The target is a sigma-70 family RNA polymerase sigma factor from Actinomadura.

Target sequence: MPGEFSEWFERDFPRLVGFVMTLGAGQCAAEDAAQTAFAEAYARWDDIAQPRAWVRTVATRAFYRDQKATLTADESVPLIAAGTDEDHADQIAERDLVLAALRTLPPRQREVMAWTIDGFRPEQIALELRTTPENVRKSLQRARERLKGMLEAHAQRRYQ

Starting minibinder sequence: GRMTIVELLIAIVNLLDEFAEKNLADGDDDEAEKTFWDMVEKIADFLAYIISKLVELDEDSEEEGRQAGLELYEEFKEIVA

All structures and outcomes described here are computational predictions, untested by experiment.

Step 1 makes the binder changes W37->L and V40->L, and the variant ranks worse than its parent, the starting sequence. In binder helix 2, W37 rests against target P122 and L140, while V40 grazes target T116. The variant cannot be placed on the target with confidence. Loss of the broad indole ring or crowding at position 40 could be responsible.

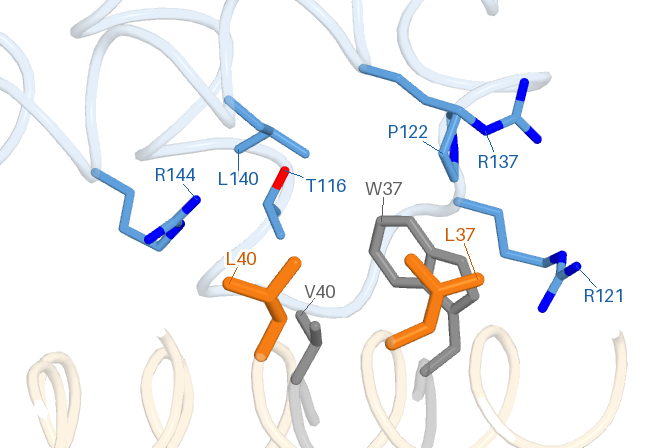
W37->L and V40->L near target T116, P122 and L140, with old side chains in gray, new ones in orange and target residues in blue. Throughout, dashed lines are the polar contacts of just the one model drawn; the text counts only contacts that most of the models share.

Step 2 introduces N23->Y and G27->D, and predicted affinity is lower. Neither N23 in binder helix 1 nor G27 in the following loop has a steady target contact, yet the variant has no reliable binding pose. The contacts do not explain this, although replacing a loop glycine may strain the binder's fold.

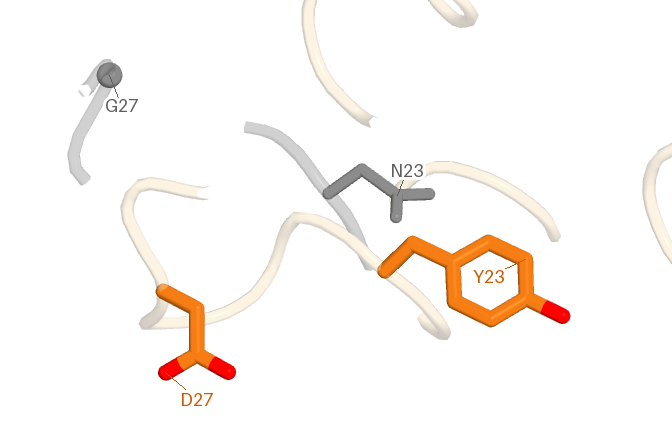
N23->Y and G27->D, with no target residue near enough to draw.

In step 3, a variant with V13->L and L57->Q is predicted to bind far more tightly. In helix 1, V13 lies against target R144, whereas the longer leucine meets target K148, plausibly along the nonpolar stem of the lysine. Loop residue 57, previously without a steady partner, now brushes target Q27. Elsewhere, binder L9 engages target V98, binder V55 replaces S52 against target P14, and binder S61 hydrogen bonds to target R95. Neither change is tested alone, and both enter the parent sequence.

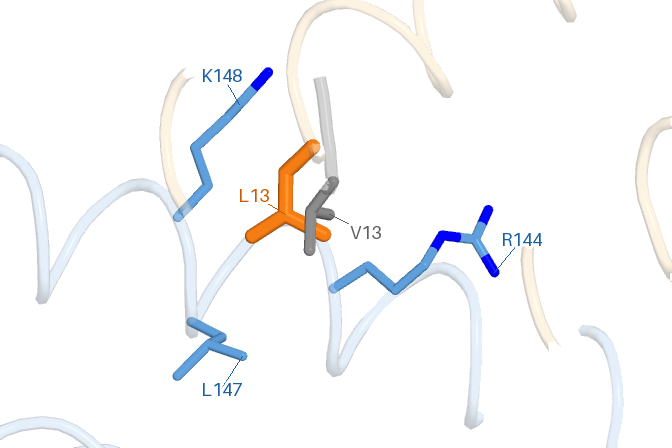
V13->L beside target R144, L147 and K148.

Step 4 combines L13->I with W37->F and ranks far worse than the parent sequence. Isoleucine, which branches closer to the backbone, keeps only marginal contact with target K148. W37 covers target P122, R137 and L140, but the smaller phenylalanine only skims target R121. Both sites appear less well filled, and a salt bridge gained between binder D17 and target R144 evidently does not compensate.

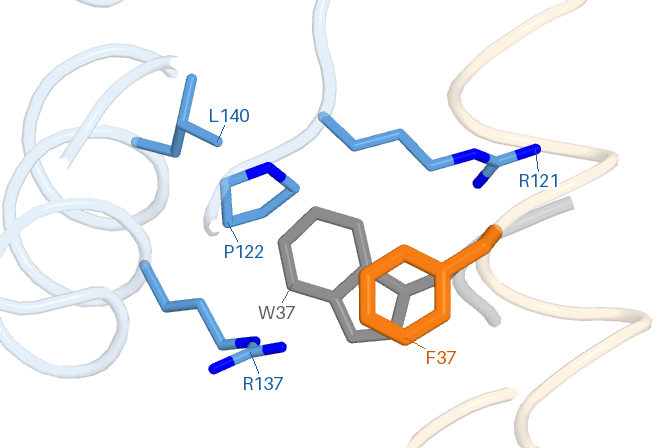
W37->F among target R121, P122, R137 and L140.

With I10->F and W37->D in step 5, predicted affinity is much lower. I10, in helix 1, sits against target L151 and E152 in the parent sequence, but the variant's placement is too uncertain to assign contacts. A rigid ring may fit poorly there, and a short, charged aspartate is unlikely to cover target P122 and L140 as tryptophan does.

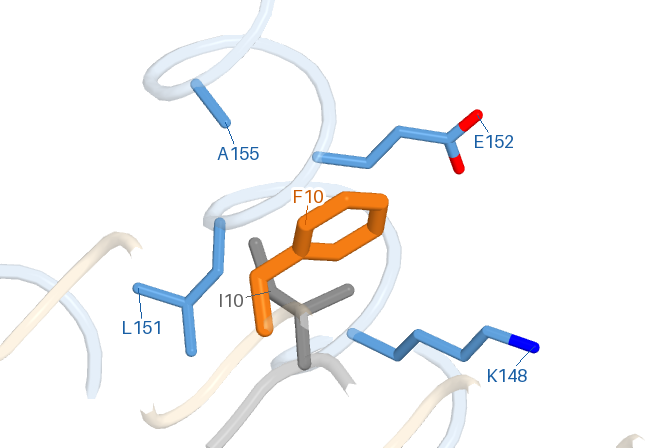
I10->F facing target K148, L151, E152 and A155.

Step 6 pairs W37->R with A48->F, and the variant is predicted to bind much more weakly. Arginine gives up the tryptophan's contacts and settles against target R121, where the like charges probably repel. In helix 2, A48 touches target R15 and I117, while phenylalanine retains only R15. Hydrogen bonds from binder T4 to target E94 and from the binder V55 backbone to target Q27 also disappear.

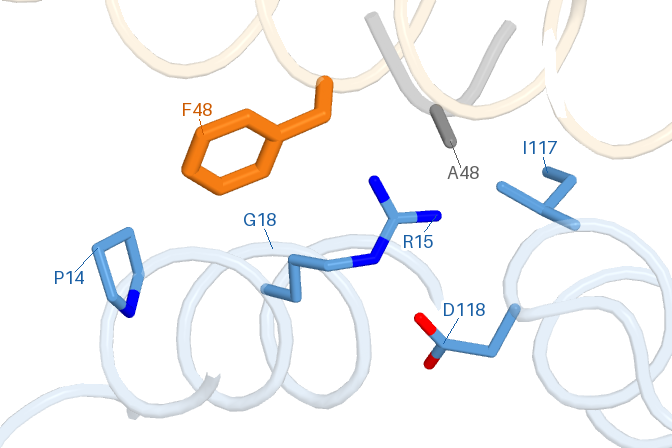
A48->F near target P14, R15, G18 and I117.

Step 7, comprising I10->K and W37->F, ranks far worse. No dependable pose emerges, so the cause can only be inferred from the parent sequence. Lysine would bring a charge next to nonpolar target L151, and phenylalanine would offer less surface to target P122 and L140.

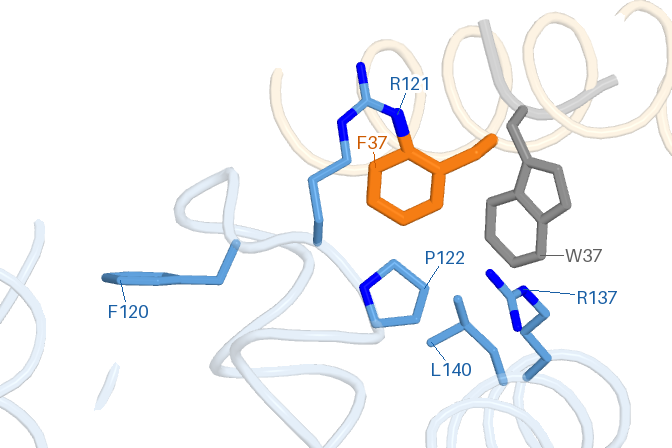
W37->F with target F120, R121, P122, R137 and L140.

Step 8 makes the changes V55->W and E62->L, giving much lower predicted affinity. At the end of helix 2, tryptophan keeps the valine's contacts with target P14 and V17 and extends to M21, but the backbone hydrogen bond to target Q27 gives way to simple packing. In helix 3, leucine still touches target R95 but cannot form the glutamate's salt bridge. Binder I50 and S61 also lose that arginine, although binder Q57 gains it. The lost polar interactions may outweigh the added nonpolar surface.

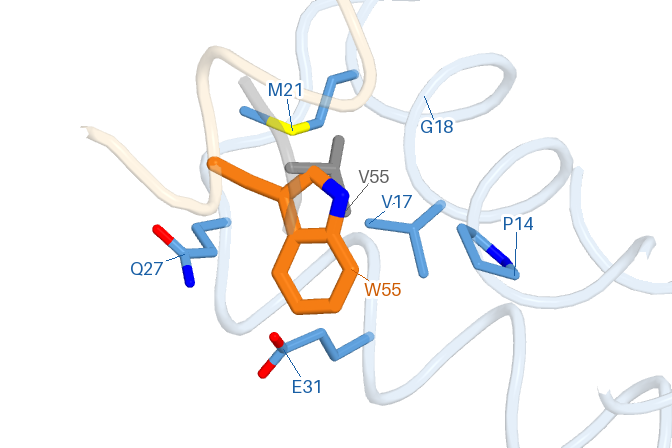
V55->W alongside target P14, V17, M21 and Q27.

The step 9 variant, with I10->M and E41->D, is predicted to bind far more weakly. Methionine meets target L151 and E152 just as isoleucine does, and aspartate preserves the salt bridge from helix 2 to target R121. Binder D17 even gains a salt bridge with target R144. These contacts do not account for the drop, though methionine's greater flexibility may carry a cost.

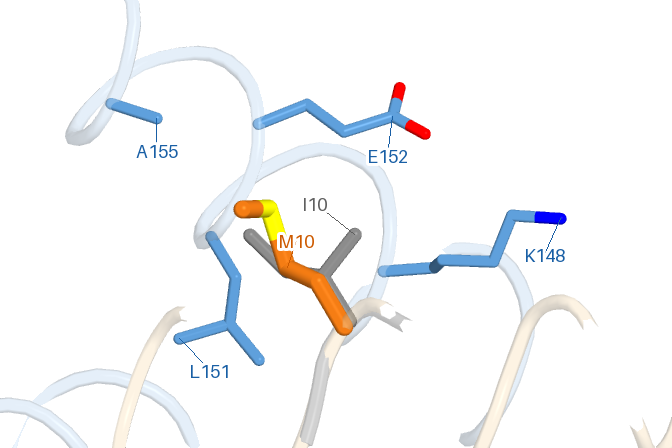
I10->M next to target K148, L151, E152 and A155.

Step 10 introduces N14->S and E59->H and ranks better. In helix 1, serine loses the asparagine's hydrogen bond to target K148 and retains only a glancing contact. Loop residue 59 just reaches target R95, whether as glutamate or histidine. The gain has no clear explanation at the interface, but that hydrogen bond appears dispensable. Both changes are carried into the parent sequence.

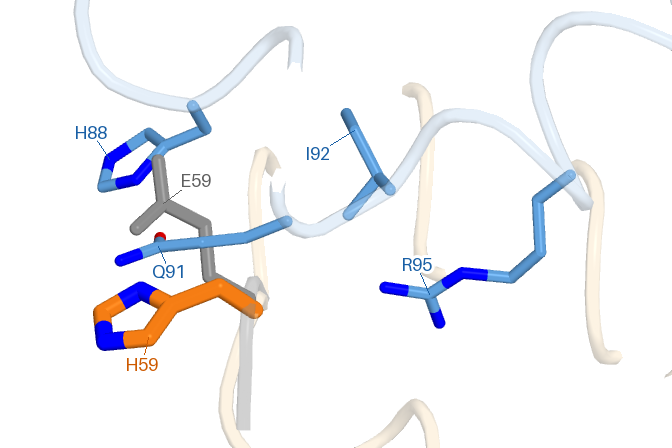
E59->H near target H88, Q91, I92 and R95.

After L54->I and G65->I in step 11, predicted affinity is higher. Position 54 in helix 2 stays against target L99 and shifts from D96 to R95. In helix 3, G65 has no steady partner, whereas isoleucine reaches the same arginine. The isoleucines may together enclose its aliphatic stem, and replacing glycine may stabilize the helix. Binder I5 moves from target R95 to E94, binder V6 gains target H154, and binder E41 forms a salt bridge with target R121, while binder A48 loses target R15 and I117. This variant becomes the parent sequence.

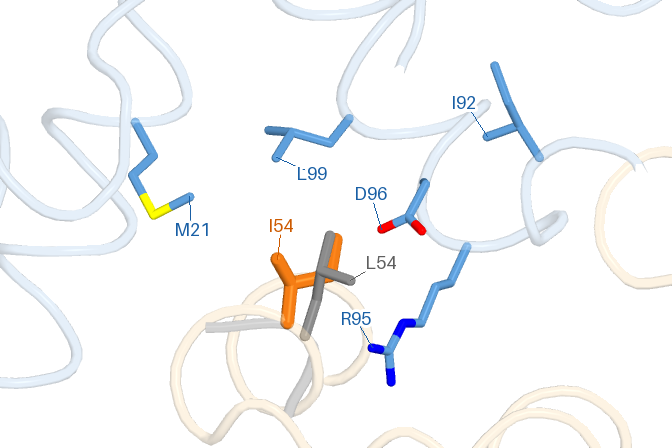
L54->I among target M21, R95, D96 and L99.

Step 12 tests M3->R with E41->M and ranks about the same. Loop position 3 has no lasting target contact in either form. Methionine trades the salt bridge with target R121 for packing against target T116 and G119, possibly an even exchange. Binder S14 gains a hydrogen bond to target K148, and binder V6 loses target H154. The parent sequence is retained.

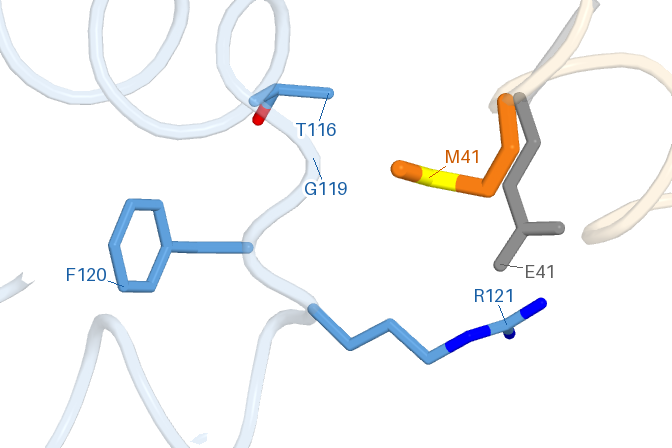
E41->M beside target T116, G119, F120 and R121.

In step 13, T4->Y and W37->Q leave predicted affinity essentially unchanged. Just before helix 1, tyrosine drops the threonine's hydrogen bond to target E94 but lies across target E94, R158 and Y159. Glutamine only grazes target P122, where tryptophan spans R121, P122 and L140. A gain at position 4 may offset a loss at 37, or this parent sequence may depend less on the tryptophan. Neither change is kept.

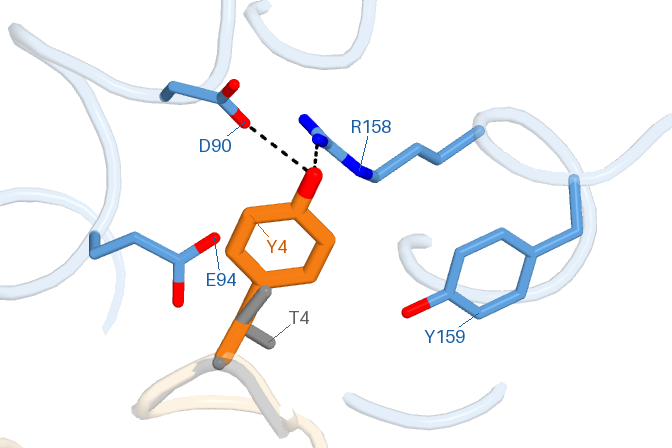
T4->Y near target D90, E94, R158 and Y159.

Step 14 combines I10->K with L13->W, and the variant is predicted to bind more weakly. Lysine maintains the contacts with target L151 and E152, though it brings a charge to a partly nonpolar site. L13 lies against target R144, L147 and K148, and tryptophan loses the last of these, suggesting that its ring fits less well. Either change could be responsible.

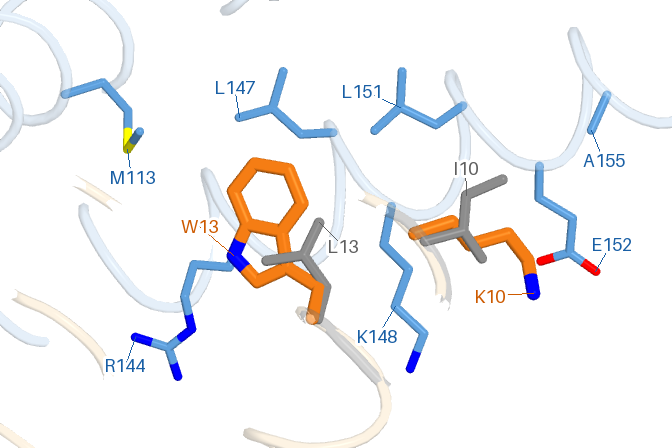
L13->W and I10->K facing target R144, L147, K148, L151 and E152.

Step 15, with V6->I and E62->D, ranks about level with the parent sequence. In helix 1, isoleucine keeps the valine's backbone hydrogen bond to target E94 and its packing with E94 and L151, but loses target H154. E62 touches target A93 and hydrogen bonds to the target backbone at E94 and R95, whereas aspartate forms a salt bridge with R95. Either acid seems able to serve this site, and the parent sequence stands.

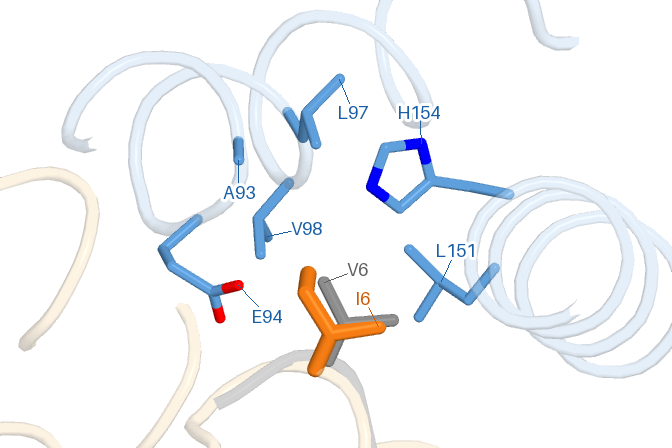
V6->I among target E94, V98, L151 and H154.

The best design is that of step 11, which ranks far better than the start and carries V13->L, N14->S, L54->I, L57->Q, E59->H and G65->I.

Final sequence: GRMTIVELLIAILSLLDEFAEKNLADGDDDEAEKTFWDMVEKIADFLAYIISKIVEQDHDSEEEIRQAGLELYEEFKEIVA

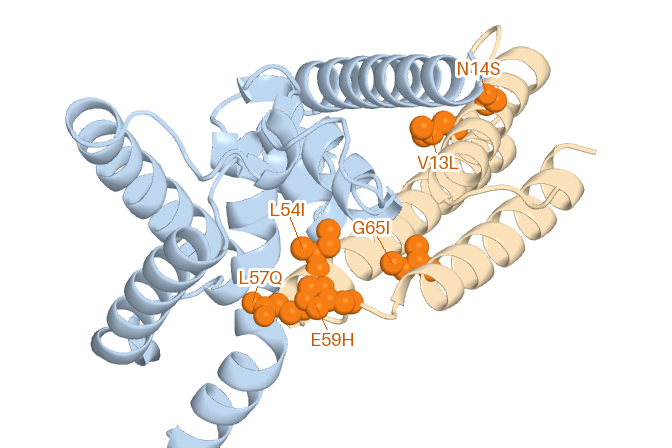
The final complex, with the target in pale blue, the binder in pale orange and side chains that differ from the start as orange spheres.

The predictions favor medium-sized aliphatic side chains along binder helix 1. V6, L9 and I10 gather around target L151, and L13 lies against target R144, L147 and K148. Polar contacts flank this strip, joining binder T4 and the V6 backbone to target E94, binder E7 to target Y159, and binder D17 to target K148. On helix 2, they favor the large ring of W37 over target P122 and L140, small or aliphatic residues at 44, 47 and 51 against target I117, and V55 against target P14 and V17. Target R95 is best served by mixed chemistry, with packing from binder I50, I54 and I65, hydrogen bonds from S61 and the D58 backbone, and an acid at 62. Binder position 6 appears to tolerate isoleucine, and position 41 methionine.

Because the changes come in pairs, what to avoid is less certain. The predictions disfavor variants that replace binder I10 with an aromatic, charged or flexible residue, put isoleucine or tryptophan at 13, bring a positive charge beside target R121, or trade the polar contacts with target Q27 and R95 for nonpolar bulk. Replacing binder W37 accompanies lower predicted affinity in every case except glutamine paired with T4->Y.